Client: Here is the target, a DUF306 domain-containing protein from the Bacteroidota/Chlorobiota group: MSSEAMVPDASLGETYWKLVELNGKPLKQLPFRQQEAHMILKKADGRVQGSGGCNRFFGRYETRPGNRIHFSGLGSTMMACPGLAEESAFFKVLETADTYTIRGESLQLHKARMAALAKFEAVYLK

And here is the starting 64-residue minibinder: SKKKLIRYFKKLFRVYKTGEFEKALEEFKKEYGLSDEDIEEVRQWVKYLKEKGSESDIDRYFNR

Backbone model:
Amino acid sequence: MSSEAMVPDASLGETYWKLVELNGKPLKQLPFRQQEAHMILKKADGRVQGSGGCNRFFGRYETRPGNRIHFSGLGSTMMACPGLAEESAFFKVLETADTYTIRGESLQLHKARMAALAKFEAVYLK
Amino acid sequence: SKKKLIRYFKKLFRVYKTGEFEKALEEFKKEYGLSDEDIEEVRQWVKYLKEKGSESDIDRYFNR
Repeated sequence: MSSEAMVPDASLGETYWKLVELNGKPLKQLPFRQQEAHMILKKADGRVQGSGGCNRFFGRYETRPGNRIHFSGLGSTMMACPGLAEESAFFKVLETADTYTIRGESLQLHKARMAALAKFEAVYLK
Repeated sequence: SKKKLIRYFKKLFRVYKTGEFEKALEEFKKEYGLSDEDIEEVRQWVKYLKEKGSESDIDRYFNR
């Protein structure tokens, strides 16, 4: 028996958050994409880092009571690659989001009362 | 495999804007079961490499 209801909520910070859905659409698994789109929120310094699938990116995040989150100062490397449009959409979601929800190993980012802008799954690497 | 993908992309790069490009693109599409939307991403990257990059960027992308 296995379900999210039986798994403790992952920590927002220090978790490898793999992007699995963006603007209501699952990310495509295409053979020519070589990097996972993901983010990690560092507790020690309030920095976020990851990959948009094509470029590594970095920036800052802060949280406030009520599951509020704000990303700022986002920058990235500038390589063009297959899937750049999807990467750009991911970065735009980060700039837009104002709240988050964690249930088990799932993270969602939201803006106001809208449906989730992005969905992530926690990945625990050895 | 990465080597197979590299060969397909290098062929596309080499035949870009020749009469062989669309045939090569269709072969790639069929080999990997890609949709029309997926293949457009491939076309745009090859176009970018031809205009602003080089063939060696293909190796760099797949081997990083």

Where do they meet?

Consultant: Mainly on two target loops, one carrying K28, L30, P31, F32 and Q34, the other running from M79 to P82. Binder helices 3 and 4 supply most contacts, and hydrophobic binder side chains gather around target F32. Every structure and outcome here is computed, not measured.

Client: The first candidate is L5M, in helix 1, where leucine rests against target F32.

Consultant: It is a poorer predicted binder, so the starting design remains the incumbent. Methionine touches target P31 as well as F32, and the contacts don't explain the setback.

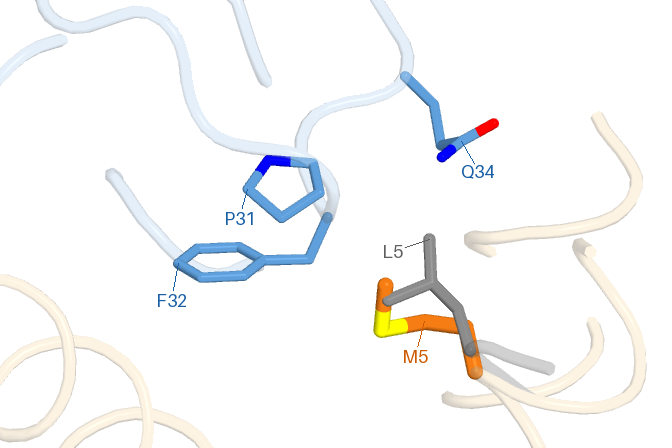
L5M beside target P31, F32 and Q34, with the old side chain gray, the new one orange and target residues blue. Throughout, dashed lines are the polar contacts of just the one model drawn; the text counts only contacts that most of the models share.

Client: What about D38G with R64H? In helix 3, D38 forms a salt bridge with target K28 and touches L30, while the binder's terminal R64 hydrogen-bonds to the target's C54 backbone.

Consultant: The pair is expected to hurt, and we drop it. The binder can't be placed reliably, so its new contacts are unknown. Glycine may loosen the helix, but neither swap is isolated.

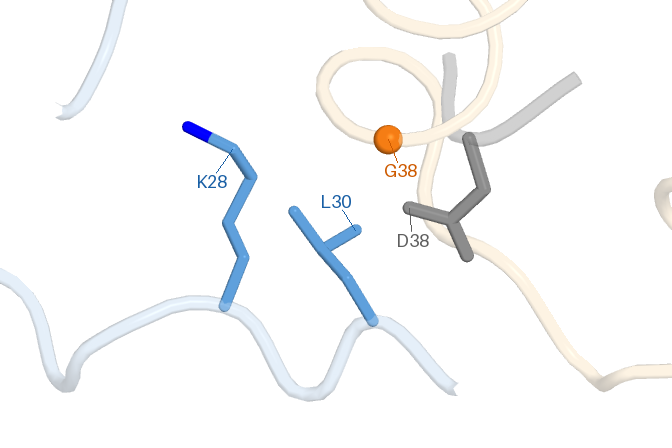
D38G beside target K28 and L30.

Client: And W45Y? This helix 3 tryptophan hydrogen-bonds to the backbone of target A80 and lies against C81 and P82.

Consultant: That is predicted to improve binding and becomes the incumbent. Tyrosine loses the hydrogen bond but packs against the same stretch, while binder E41 gains contact with target F32 and P82. A smaller ring may let the helix settle closer.

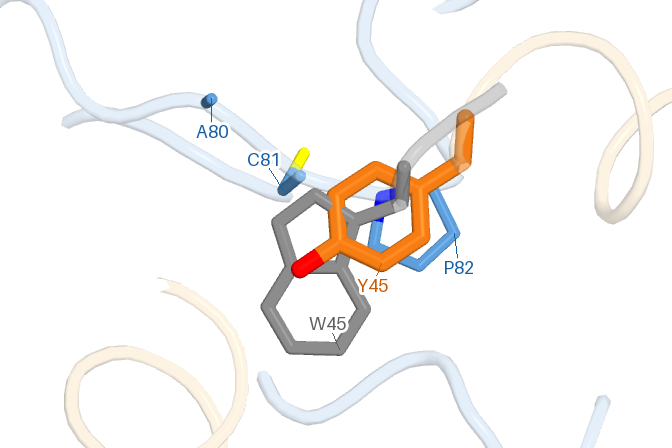
W45Y with target A80, C81 and P82.

Client: A turn along the helix, Y48 leans on target A80. What does Y48L do?

Consultant: It gives a better predicted binder, so we keep it. Leucine still meets target A80, and binder Y61 recovers a hydrogen bond to the target's F32 backbone that disappears with W45Y. A compact hydrophobe seems sufficient here.

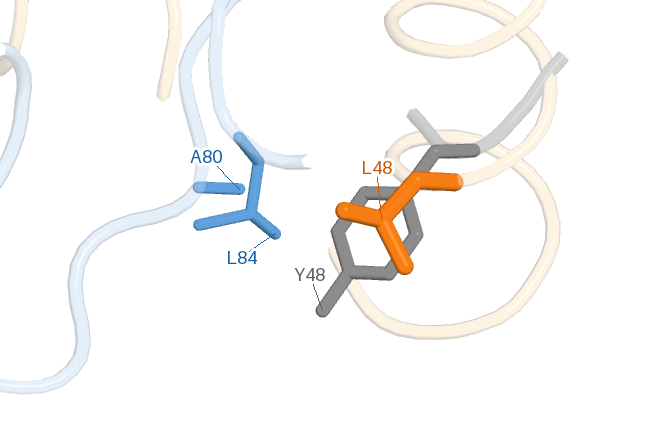
Y48L near target A80 and L84.

Client: What about R64H alone? R64 now touches target Q35 and M79, hydrogen-bonding to Q35 and the C54 backbone.

Consultant: Predicted binding is about unchanged, and the incumbent stays. Histidine retains the bond to target Q35 and the M79 contact. This points toward D38G as the liability in the earlier pair, though the background differs.

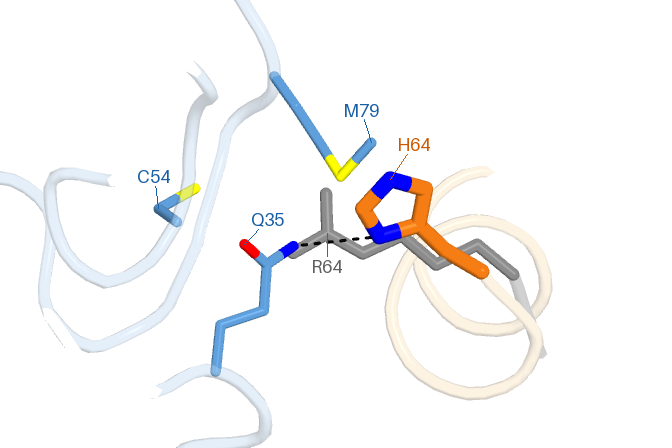
R64H with target Q35, C54 and M79.

Client: Next is Y61N, in helix 4. The tyrosine hydrogen-bonds to the target backbone at F32 and Q34, and nestles among Q34, M79, C81 and P82.

Consultant: This swap is predicted to impair binding. Asparagine only grazes the target, probably because it is too short to bridge the loops as tyrosine does.

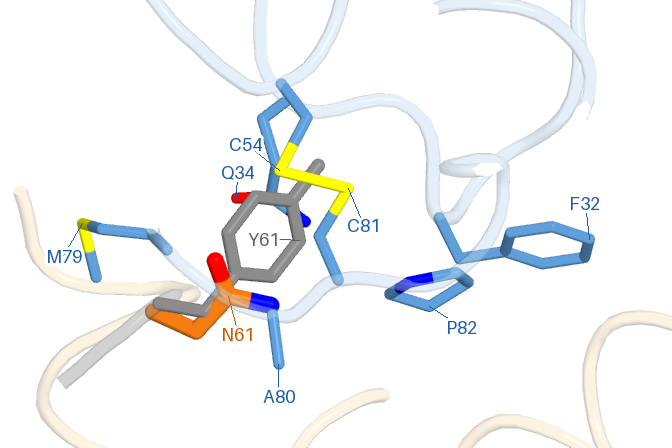
Y61N among target F32, Q34, M79, C81 and P82.

Client: Suppose that same tyrosine takes Y61V, while L5T replaces the leucine on target F32?

Consultant: The result is a far poorer predicted binder. Valine touches target M79 and C81 without the backbone hydrogen bonds, and threonine hardly reaches F32. Losing the tyrosine's bridge plausibly matters, though either swap could contribute.

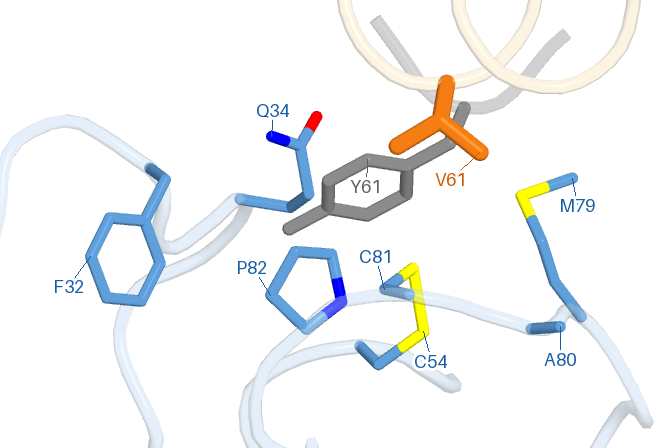
Y61V among target F32, Q34, M79, C81 and P82.

Client: How does D38N fare? The aspartate still pairs with target K28 and touches L30.

Consultant: It is expected to hurt. Asparagine keeps target L30 and hydrogen-bonds to the Q29 backbone, but the salt bridge goes. That suggests negative charge near target K28 is useful.

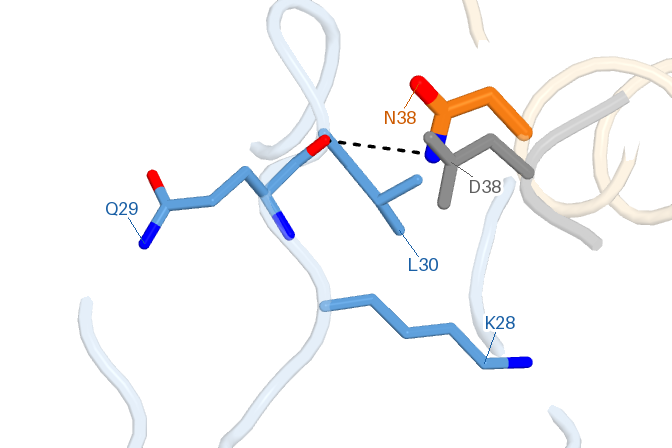
D38N beside target K28, Q29 and L30.

Client: And Y32M with E41Y? Binder Y32, in helix 2, rests on target P31. E41, in helix 3, touches target F32 and forms a salt bridge with R33.

Consultant: Together they are predicted to impair binding. Methionine makes no lasting contact, while tyrosine lies against target K28, L30 and G83 and hydrogen-bonds to E86. These gains apparently don't repay the losses around target P31, F32 and R33.

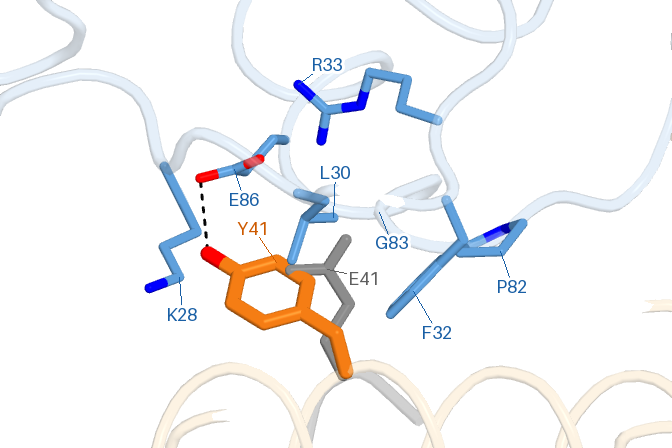
E41Y with target K28, L30, F32, R33, G83 and E86.

Client: D38Y with E41R replaces the acids paired with target K28 and R33. What happens?

Consultant: That is expected to hurt badly, and no dependable model of the complex emerges. Removing acids and adding arginine near basic target residues may be electrostatically unfavorable, and the added bulk could matter too.

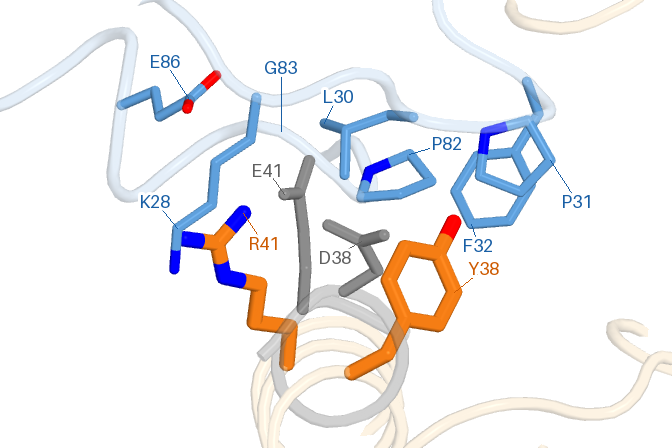
E41R and D38Y near target K28, L30, F32 and P82.

Client: What about S35D with E41M? S35, in the loop before helix 3, only brushes target K28, and E41 still meets target F32 and R33.

Consultant: This candidate is a better predicted binder, and both swaps enter the incumbent. D35 forms a salt bridge with target K28, while binder E37 switches from that lysine to target K25. M41 gives up target R33 and packs against L30, F32 and P82. Charge pairing at the edge and flexible hydrophobic packing in the middle may both contribute.

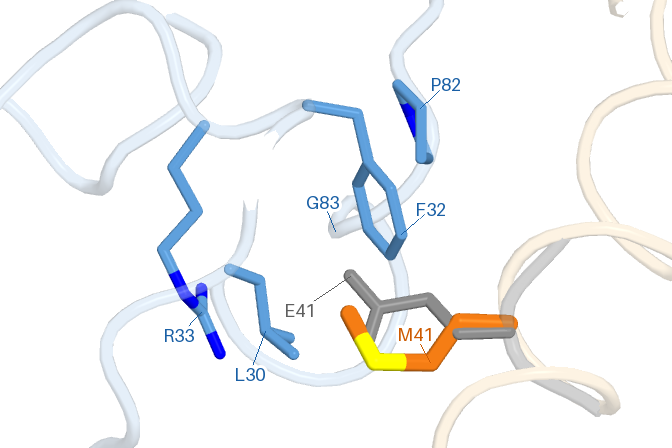
E41M with target L30, F32, R33 and P82.

Client: Then E37F, early in helix 3, replacing the glutamate now paired with target K25?

Consultant: It is predicted to impair binding. Phenylalanine scarcely meets the lysine, and binder L34 loses target P31. The position likely suits a charge better than a ring.

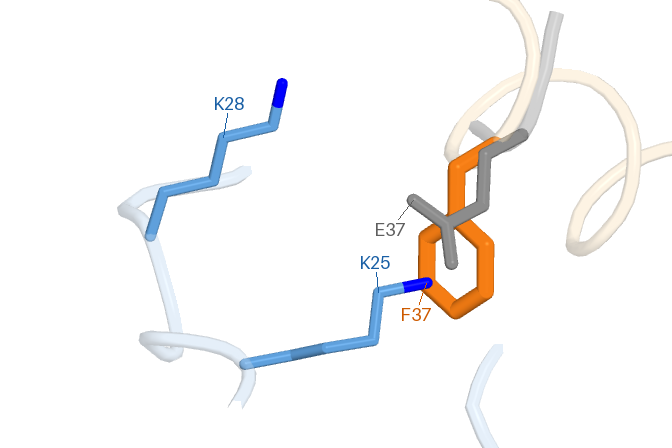
E37F near target K25 and K28.

Client: In helix 4, F62 sits against target F32 and Q34. How about F62N?

Consultant: That makes a much poorer predicted binder, with no trustworthy placement on the target. A small polar side chain presumably can't replace the aromatic packing.

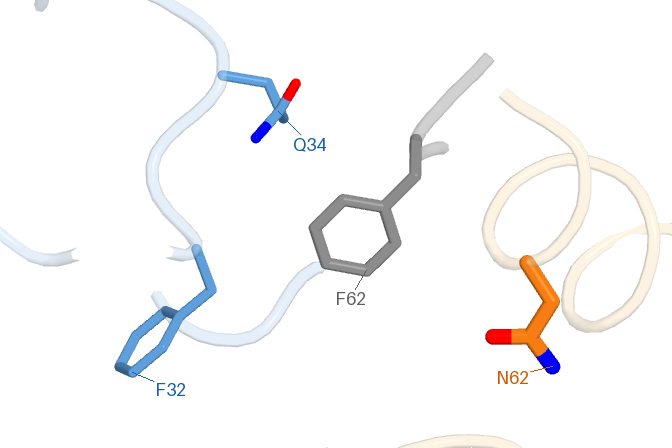
F62N laid onto the earlier design's pose, beside target F32 and Q34.

Client: And R60W with R64W? R60, in helix 4, skims target M79. R64 touches target Q35 and M79 and hydrogen-bonds to the C54 backbone.

Consultant: These are expected to hurt. W60 still only skims target M79, and W64 keeps M79 but loses Q35 and C54. The larger rings seem to add little while sacrificing polar contact.

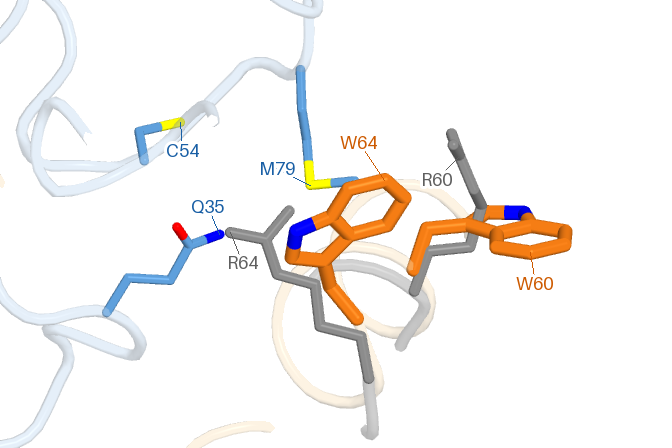
R64W and R60W with target Q35, C54 and M79.

Client: L49, in helix 3, makes only glancing contact with target A80. What does L49W do?

Consultant: It is predicted to impair binding severely, and the binder's position becomes uncertain. Tryptophan might crowd the interface or disturb the binder's fold, but no contacts settle that.

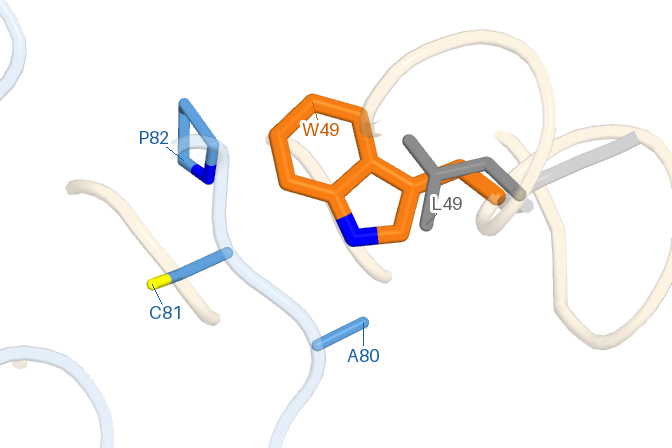
L49W laid onto the earlier design's pose, near target A80, C81 and P82.

Client: How about K3E with D38P? K3, in helix 1, has no stable target contact, while D38 still meets target K28 and L30.

Consultant: The pair is expected to help, and both swaps carry forward. E3 makes no steady contact either, but proline packs against target L30 and F32. Proline is often tolerated near a helix's start, and with binder D35 now pairing with target K28, the charge at 38 may be dispensable. K3E could also contribute through overall charge.

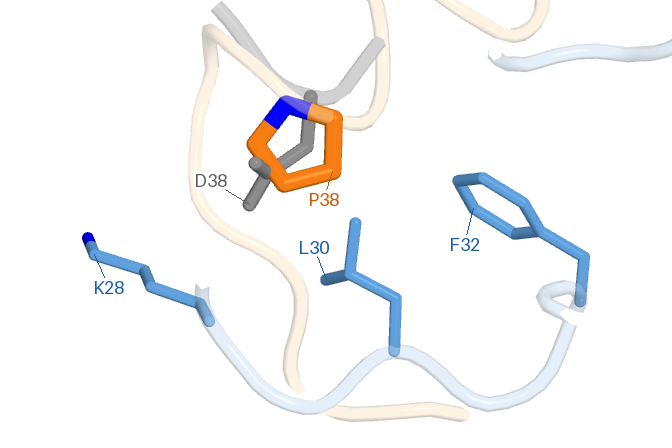
D38P beside target K28, L30 and F32.

Client: What of E31D in helix 2 with Q44E in helix 3? Neither original residue consistently touches the target.

Consultant: Predicted binding stays about level, so the incumbent stands. Neither replacement engages the target, which probably explains it.

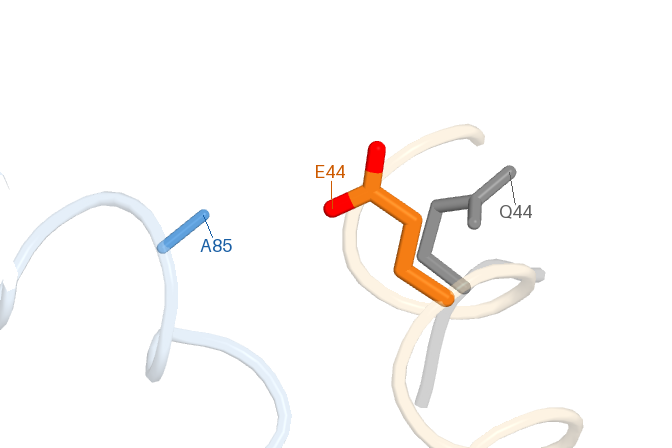
Q44E near target A85.

Client: And P38I, replacing the proline against target L30 and F32?

Consultant: It is a far poorer predicted binder. Isoleucine keeps those contacts and adds target K28, but binder M41 loses target F32. The branched side chain may disrupt neighboring packing, although the contacts hardly explain so large a drop.

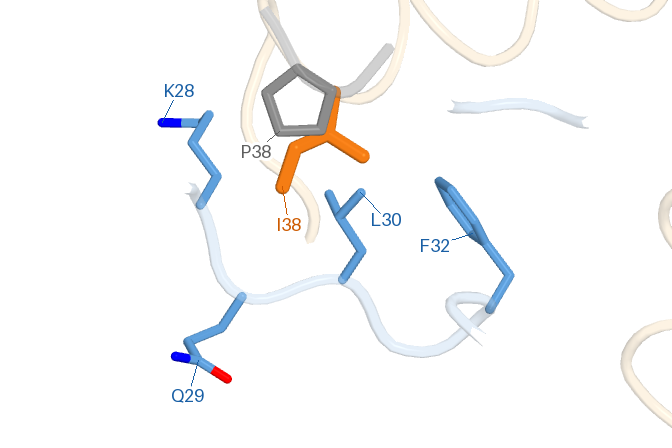
P38I with target K28, Q29, L30 and F32.

Client: Which design comes out best overall?

Consultant: The one carrying K3E, S35D, D38P, E41M, W45Y and Y48L. It is a far better predicted binder than the start, with a confidently modelled interface: SKEKLIRYFKKLFRVYKTGEFEKALEEFKKEYGLDDEPIEMVRQYVKLLKEKGSESDIDRYFNR

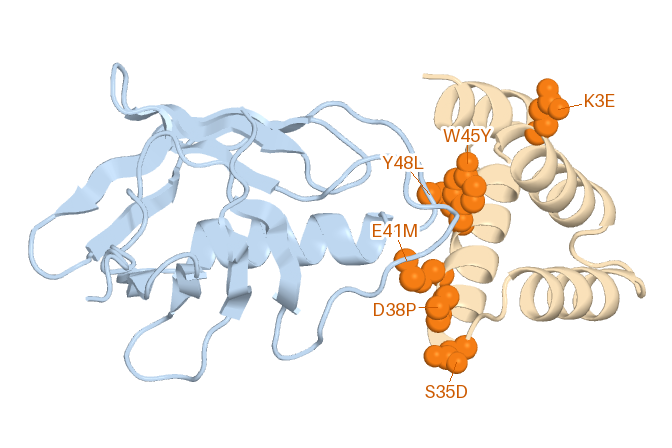
The whole final complex, with the target pale blue, the binder pale orange and side chains that differ from the start as orange spheres.

Client: So what does this target want from a binder?

Consultant: The predictions favor a close hydrophobic fit around target L30, P31, F32 and P82, supplied by binder residues including L5, F9, Y32, P38, M41 and V42. They favor aromatics in helix 4, with Y61 bridging the target loops and bonding to the backbone, and F62 covering target F32 and Q34. Along target A80 to P82, binder Y45 and L48 are preferred to their larger predecessors.

At the edge, they favor acids at binder positions 35 and 37, facing target K28 and K25. D35, P38 and M41 each arrive in paired swaps, so their individual benefits are less certain. The predictions argue against shrinking binder 61 or 62, putting isoleucine at 38 or methionine at 5, and adding bulky rings at 37, at 49, or at 60 and 64 together.